# Substitutions in a nanobody against an AcrR family regulator

The target, an AcrR family transcriptional regulator from Actinomycetes: MAPRKQQEIFDATLALLARRGYESLTIEGVAELSGVNKTTIYRWWPSKPALLAAALMEADALAFDPPDTGTLRGDLEALVEGVIALLTSPPSSDIAVAALGAAVHHPELNIGAFFADRFAREQEIFERARSRGEPAATADPLMVLDLLAGAVWVRAIFRGLPVEAGFARRAVSAVLDGVAGEEGADSEEGAGEEGAGGGEGAGGEARMGSEEGVGSGGEG

The starting nanobody: QVQLQESGGGLVQPGGSLRLSCAASGSIFRIRSMGWYRQTPGNQRELVATIEINGVKYYADSLKGRFTISRENAENTVYLQMNSLKPEDTAIYYCKYRVRLSYGDVEDYWGQGTQVTVSS

A model of the two together, with the target as the first chain:
């Protein structure tokens, strides 16, 4: 049975990680902020690394539910939008940066387990696409997901550039059109090339269309 | 237990607009996502729109930008603004919440549905 205040403890842990960084995070601070007795916290998570690893994996604030939009393309676009939000929207962006920094020096945090769990749940997207008979559904899920997530990490974190509207759609198009050409030996232009390595940069569907503003107004 | 109450359905002329709302009550610790689905006779429920805990919105790929999902800052009410309605939008619309209950488990709840009819 999970602790009665598990999510409050995780929220406090992640908030302090984001505010103070890993070295200044303490179980005493988590107890103070969450209102949960330190002894109770230690009973469930006997160390700071154990508590933080659990918070990263199980906090609702970082929760991942695979999108289900009816198509592989739509699902991947929604998934990429989720990665963009994770990396560019406070408070999750502050948490992500602090957690990455901590993981470099603290292998006991086992960040690989977090990504393996997400990948396992992401398989559902591809399974549904195969059930619908979609052509791109035969693509290697790990390769597709790595290319999509990697593009966001490079743009947002390493280059420090804005992730502009339409990024998710363009990234998904580049990846799916590339792997579709590779799998089928057909390209959209109809040119069969020897040496096949070409995900053509069919690129440049500079189509915008994703975000909408807020809903307005209330009626009962 | 969690209870969902939908409102805002009804009869509308083609080209018209409706706004659906869905309020959740009960022993909710946290809402993980809120969304709308629709169903015509003889067919499975299909996604219309979802808003996730992180604020990310997504829509069925088959729908155009005629529909907008939003939530109230209080977190327990989700809206669906439907503009430029067409006869093919006629369906029963259901809200769906994925919630963490006060005792720890994450569960899905569905409303009873509200009829939207767009006269031809």
């Amino acid at each position: 049975m999970a602790p009665r205040k598990q999510q409050e403890i995780f929220d406090a842990t992640l908030a302090l990680l984001a505010r103070r960084g890993y070295e200044s995070l303490t179980i005493e601070g988590v107890a103070e902020l969450s209102g949960v007795n330190k002894t109770t916290i230690y009973r469930w998570w006997p160390s700071k690394p154990a508590l933080l690893a659990a918070a990263l994996m199980e906090a609702d604030a970082l929760a991942f539910d695979p999108p289900d939009t009816g198509t592989l393309r739509g699902d991947l676009e929604a998934l990429v939008e989720g990665v963009i939000a994770l990396l560019t929207s406070p408070p999750s962006s502050d948490i992500a940066v602090a957690a990455l920094g901590a993981a470099v020096h603290h292998p006991e945090l086992n960040i690989g387990a977090f990504f393996a769990d997400r990948f396992a749940r992401e398989q559902e997207i591809f399974e549904r696409a195969r059930s619908r008979g979609e052509p791109a559904a035969t693509a290697d899920p790990l390769m597709v997901l790595d290319l999509l997530a990697g593009a966001v990490w490079v743009r947002a974190i390493f280059r420090g550039l804005p992730v502009e509207a339409g990024f998710a759609r363009r990234a998904v198009s580049a990846v799916l059109d590339g792997v579709a050409g590779e799998e089928g030996a057909d390209s959209e232009e109809g040119a069969g090339e020897e040496g096949a390595g070409g995900g053509e940069g069919a690129g440049g569907e500079a189509r915008m269309g994703s975000e909408e503003g807020v809903g307005s107004g209330g009626e009962g | 237990q969690v209870q969902l109450q939908e409102s805002g359905g009804g009869l509308v002329q083609p080209g018209g607009s409706l706004r659906l709302s869905c309020a959740a009550s009960g022993s909710i610790f946290r809402i993980r996502s809120m969304g709308w689905y629709r169903q015509t006779p003889g067919n499975q429920r299909e996604l219309v729109a979802t808003i996730e805990i992180n604020g990310v919105k997504y829509y069925a790929d088959s729908l155009k930008g005629r529909f907008t999902i939003s939530r109230e800052n209080a977190e327990n009410t989700v809206y669906l603004q439907m503009n430029s309605l067409k006869p093919e939008d006629t369906a029963i619309y259901y809200c769906k919440y994925r919630v963490r209950l006060s005792y720890g488990d994450v569960e899905d709840y569905w409303g009873q549905g509200t009829q939207v009819t767009v006269s031809s």

The site was largely acidic. Binder R30, R32, R98 and R100 formed salt bridges across target D11, D60 and D65, while binder F29 rested on the target's helical Q7 and E8. CDR2 and the framework covered the target loop around T69 and nearby helix surface.

All structures and binding outcomes here were computed, and none was measured. Residues are numbered sequentially along each chain, without an antibody numbering scheme.

## Round 1: F29W and R32H

Predicted binding was far weaker with these CDR1 substitutions, so the starting design remained the running best. The variant could not be placed reliably. R32 had bridged target D60 and D65, a job that mostly neutral histidine probably could not do, though the bulkier W29 may also have mattered.

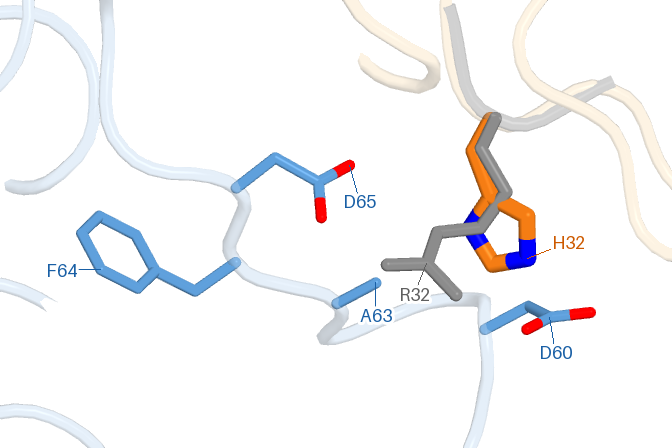
R32H laid onto the earlier pose, with the old side chain gray, the new one orange and target D60, A63, F64 and D65 blue. In every panel, a dashed line is a polar contact in that particular model; a bond that most other predictions lack is treated as absent in the text.

## Round 2: N54H and Y59F

This CDR2 pair was superior by the score and became the running best. N54 had only grazed target G82 and A85, whereas H54 hydrogen-bonded to the backbone of target A61. Position 59 stayed marginal at target T69, making histidine the likelier contributor, although neither substitution was tested alone.

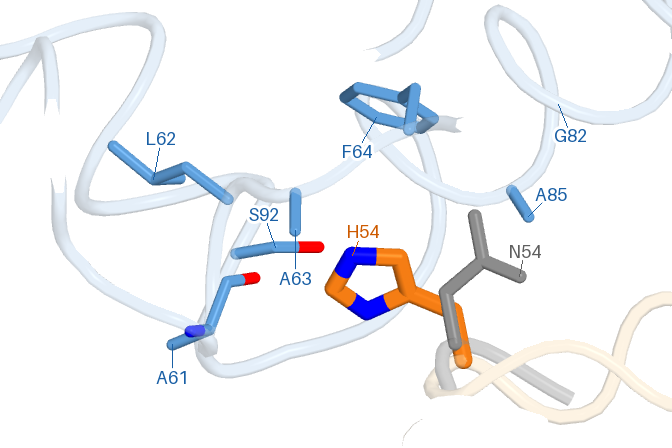
N54H among target A61, A63, G82 and A85.

## Round 3: V56I and R98D

The variant was predicted to bind far worse than the running best. No dependable pose emerged. V56 in CDR2 had lain against target E81, and R98 in CDR3 had paired with target D65. Reversing that charge plausibly turned attraction into repulsion.

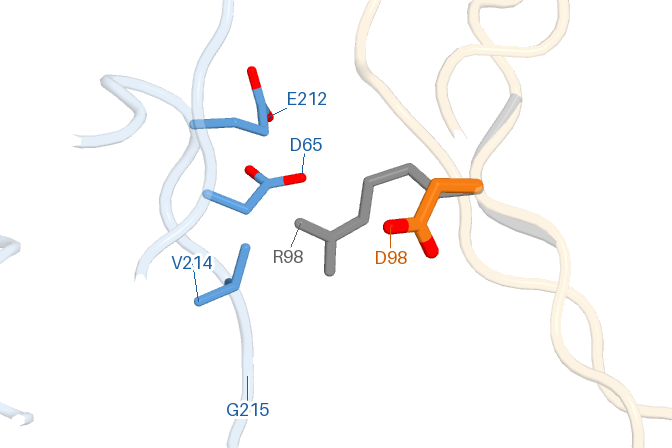
R98D laid onto the earlier pose near target D65 and E212.

## Round 4: R32H and I53L

These substitutions were far inferior by the score, and the binder's placement was uncertain. R32 and CDR2's I53 had both touched target D60. A second setback involving R32H suggested that the arginine's charge mattered.

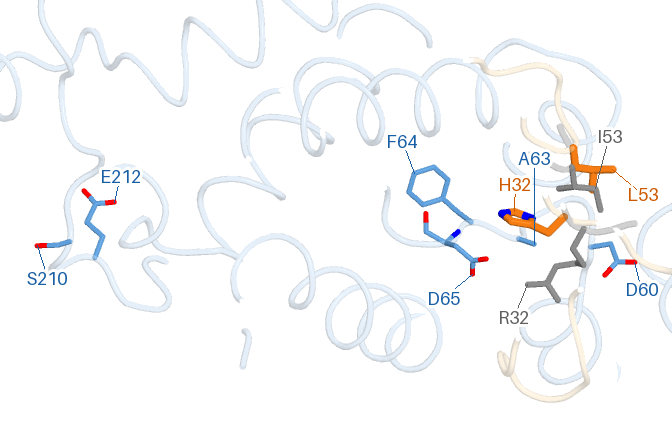
R32H and I53L near target D60, A63 and D65.

## Round 5: R32I and I53L

Predicted binding was again far weaker, with no trustworthy pose. Isoleucine cannot form the salt bridges that R32 had made, but the recurring I53L could have shared responsibility.

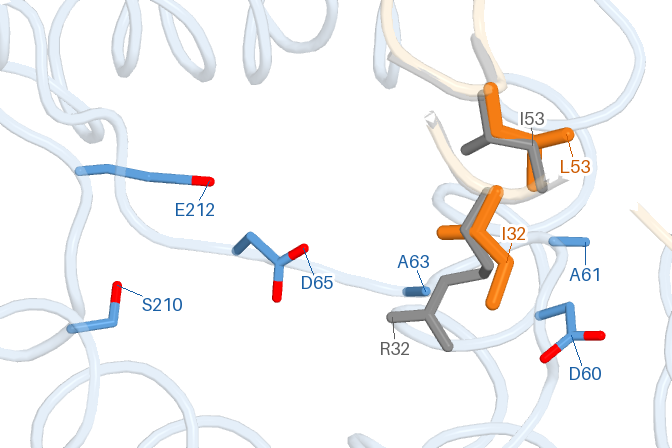
R32I and I53L near target D60, A61 and D65.

## Round 6: I53F and S102L

The pair was predicted to bind worse and was dropped. F53 leaned on target A61, where I53 had met D60, so the ring perhaps fitted less well. In CDR3, L102 lost serine's faint contact with target R4.

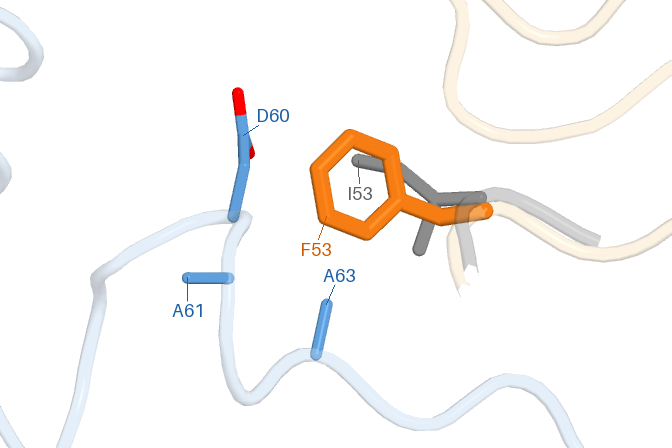
I53F beside target D60, A61 and A63.

## Round 7: F29Y and R32G

By the score, this variant was far inferior. It had no reliable pose to inspect. Tyrosine preserved the ring that had met target Q7 and E8, while glycine removed the side chain spanning target D60 and D65, the more probable cost.

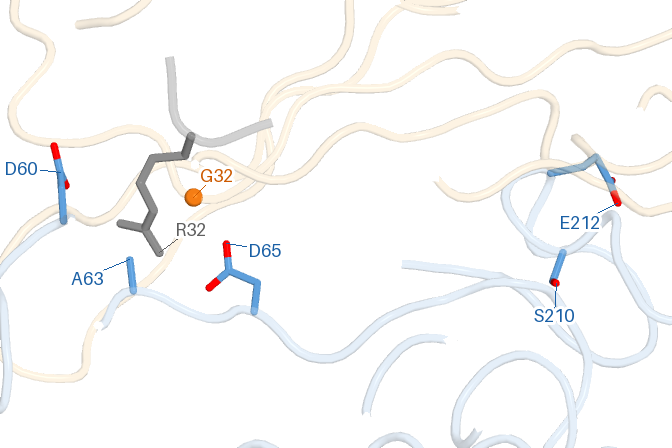
R32G near target D60, A63 and D65.

## Round 8: R30T and Y103W

Predicted binding was about unchanged, and the running best stood. In CDR1, T30 traded salt bridges with target D11 and D60 for a hydrogen bond to D60, which may have partly compensated. In CDR3, W103 only brushed target R4, against which Y103 had rested.

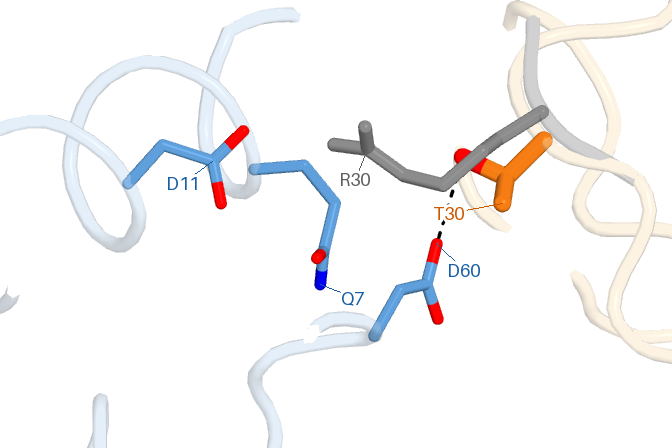
R30T beside target Q7, D11 and D60.

## Round 9: S102D and V106A

These CDR3 substitutions made predicted binding far weaker. Their light contacts with target R4 and D60 vanished, the binder moved, and its F29 left target E8. Adding negative charge near an acidic site may have hurt, since such small contacts hardly explained so large a loss.

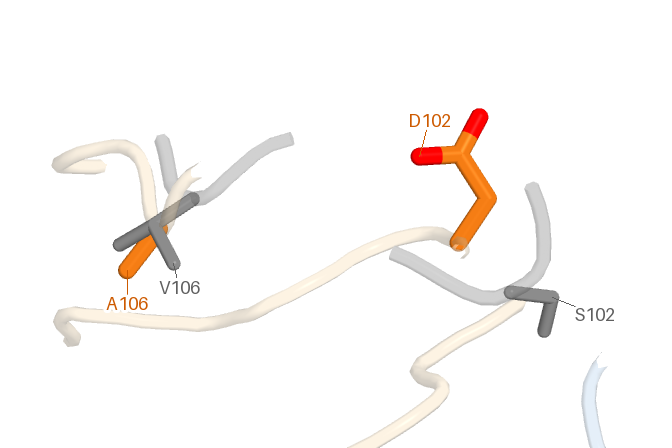
S102D and V106A, with the old binder laid onto the new pose and no target residue close enough to draw.

## Round 10: F59L and R100K

The variant was far inferior by the score and could not be positioned with confidence. F59 had scarcely reached target T69, but R100 in CDR3 had lain along target Q7 and paired with D60. Lysine kept the charge, hinting that arginine's reach and broad hydrogen-bonding group also counted.

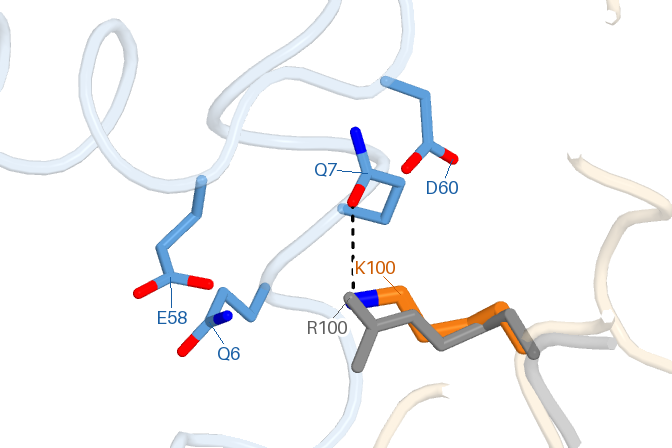
R100K near target Q7, E58 and D60.

## Round 11: E52N and Y58V

Predicted binding was stronger, and both CDR2 substitutions joined the running best. E52 had held a negative charge near target D65; neutral N52 made no lasting contact and presumably relieved the repulsion. V58 kept tyrosine's contact with target A78 but gave up P67 and T69.

As the binder resettled, H54 gained target A85, R100 engaged both the backbone and carboxylate of target E58, and R32 left target A63. Either substitution could have driven the move.

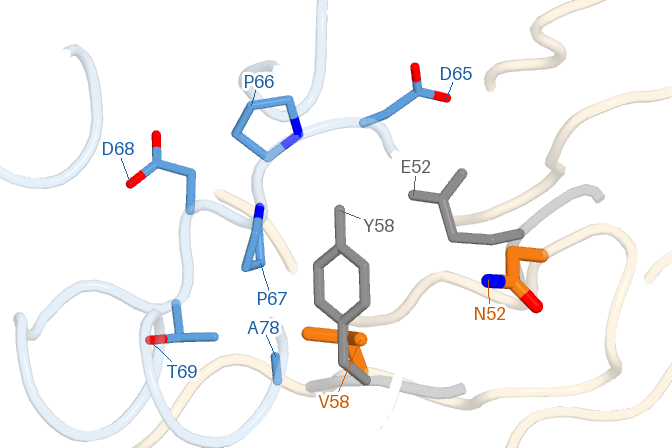
E52N and Y58V near target D65, P67, T69 and A78.

## Round 12: F29Y and S102K

This variant was predicted to bind better and became the running best. Y29 kept target Q7 and E8 and added packing and a hydrogen bond with D11, a natural partner for its hydroxyl. Binder H54 also reached target L86. K102 merely skimmed target R4, though its charge may have suited the acidic surroundings. The result pointed further toward R32G as the problem in round 7.

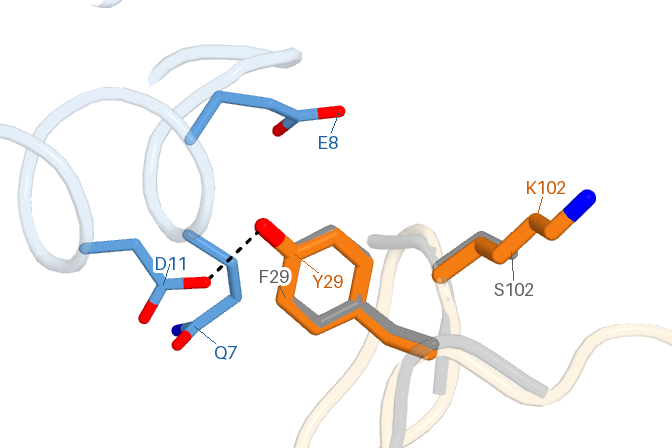
F29Y and S102K, with target Q7, E8 and D11.

## Round 13: H54Q and R100H

Predicted binding became far weaker. Q54 hydrogen-bonded to the target backbone at A61 and A63 but lacked histidine's packing against A61, A85 and L86. H100 hydrogen-bonded to target D60 without arginine's salt bridges. The binder shifted, loosening Y29 from target D11 and framework L47 from target T69. Lost packing and lost charge may both have contributed.

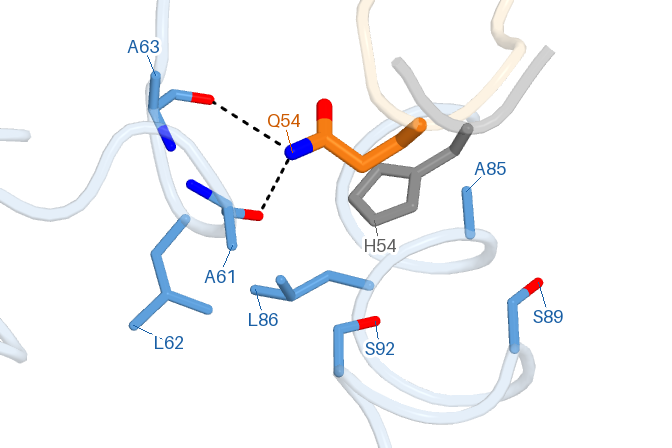
H54Q among target A61, A63, A85 and L86.

## Round 14: R100L and D108F

This CDR3 pair was far inferior by the score and yielded no credible pose. D108 had made no stable target contact, so the simpler inference was that nonpolar leucine could not replace R100 at target E58 and D60.

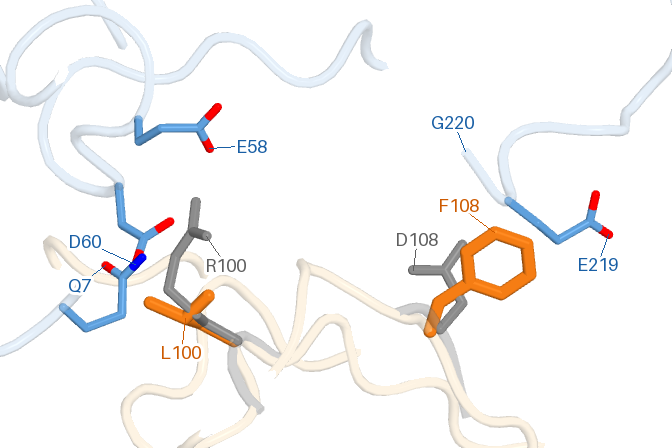
R100L and D108F laid onto the earlier pose, with target Q7, E58 and D60.

## Round 15: F59Y and Y103S

The variant was predicted to bind about as well and was not carried forward. Restored Y59 remained at the edge of target T69. The pose changed, and S103 just grazed target A2 instead of resting on R4, suggesting that the Y103 contact was dispensable.

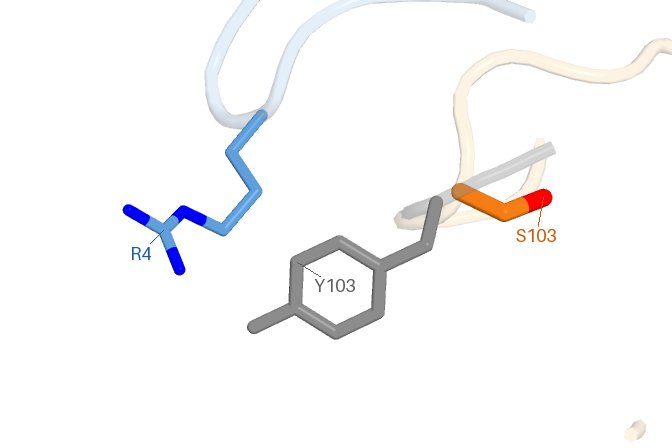
Y103S near target R4.

## Round 16: R30N and D108E

These substitutions were inferior by the score. N30 exchanged salt bridges for a hydrogen bond to target D60, and E108 found no steady partner. T30 had made the same exchange without an evident penalty, so the accompanying movement may have mattered more. Binder Y29, L47 and H54 lost packing on target D11, T69 and A85, respectively, despite gains at target A63 and K5.

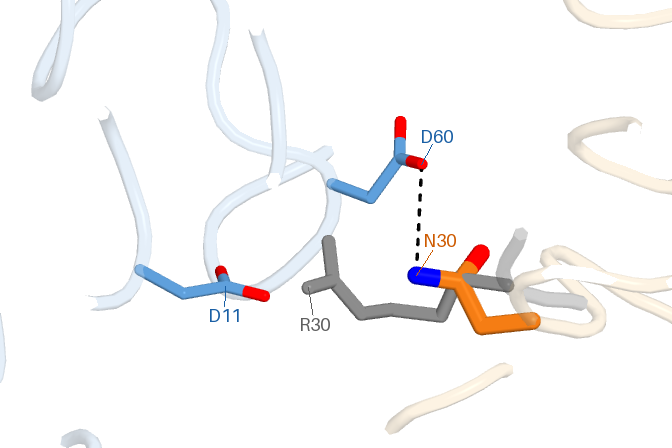
R30N beside target D11 and D60.

## Round 17: Y29T and V106G

Predicted binding was far weaker, and no pose was convincing. Threonine was probably too short to replace tyrosine across target Q7, E8 and D11. V106 had hardly met target D60, but glycine may have loosened CDR3.

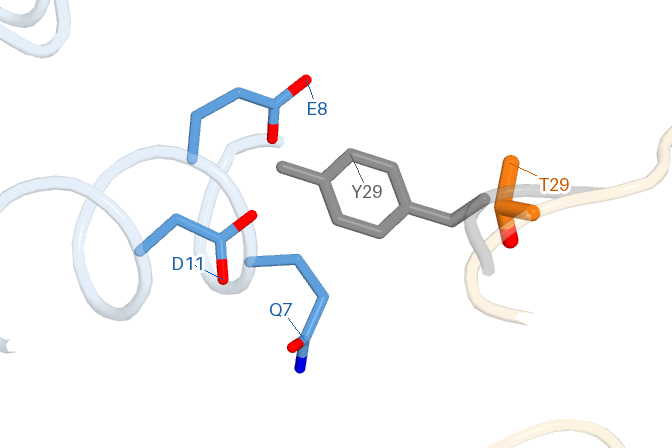
Y29T laid onto the earlier pose beside target Q7, E8 and D11.

## Round 18: V58I and D108H

The pair was predicted to bind far worse. I58 still met target A78, and H108 had no steady partner, so local contacts did not explain the loss. The binder moved, however: H54 switched its hydrogen bond from target A61 to A63, Y29 and L47 lost packing on target D11 and T69, and Y103 gained target K5.

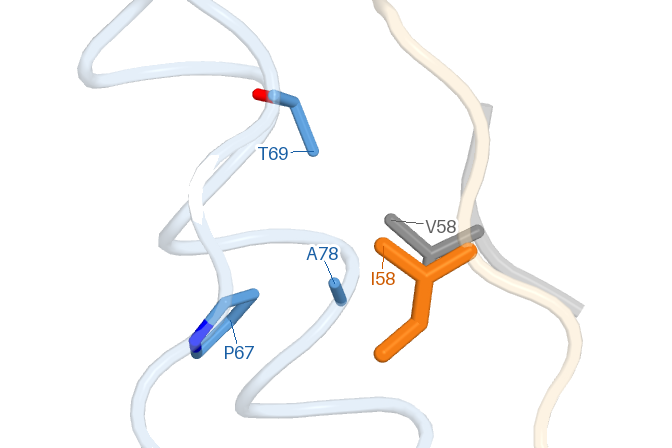
V58I near target P67, T69 and A78.

## The resulting design

The overall best came from round 12 and carried F29Y, E52N, N54H, Y58V, Y59F and S102K. It was predicted to bind far better than the start, with a confidently modelled interface.

Its sequence: QVQLQESGGGLVQPGGSLRLSCAASGSIYRIRSMGWYRQTPGNQRELVATINIHGVKVFADSLKGRFTISRENAENTVYLQMNSLKPEDTAIYYCKYRVRLKYGDVEDYWGQGTQVTVSS

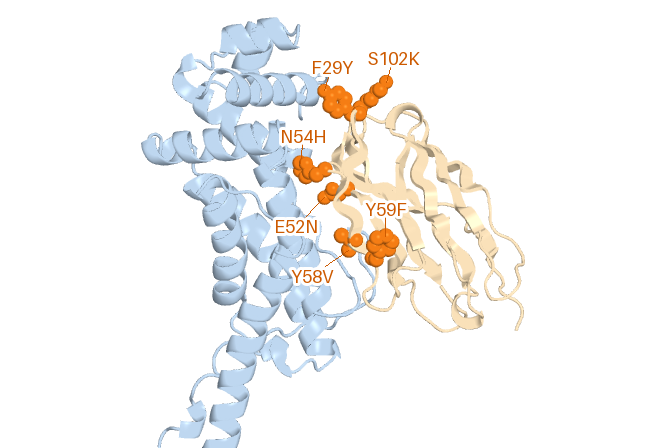
The final complex, with the target pale blue, the binder pale orange and side chains that differ from the start as orange spheres.

## What this target wants from a binder

The predictions favored arginines at binder positions 32, 98 and 100, facing target E58, D60 and D65. Around them, they favored tyrosine at 29 to pack and reach target D11, and histidine at 54 to combine a backbone hydrogen bond with nonpolar contact. The best design also had a neutral residue at 52 and compact, branched side chains at 53, 56 and 58, while framework L47 and D61 held the target's T69 loop.

Binder position 59 accepted phenylalanine or tyrosine, 103 tolerated large or small replacements, and 30 tolerated threonine. The predictions disfavored replacing the central arginines, adding acidic residues to CDR3, and shrinking 29 or 106. Because every substitution came with a partner, these single-position preferences remain inferences.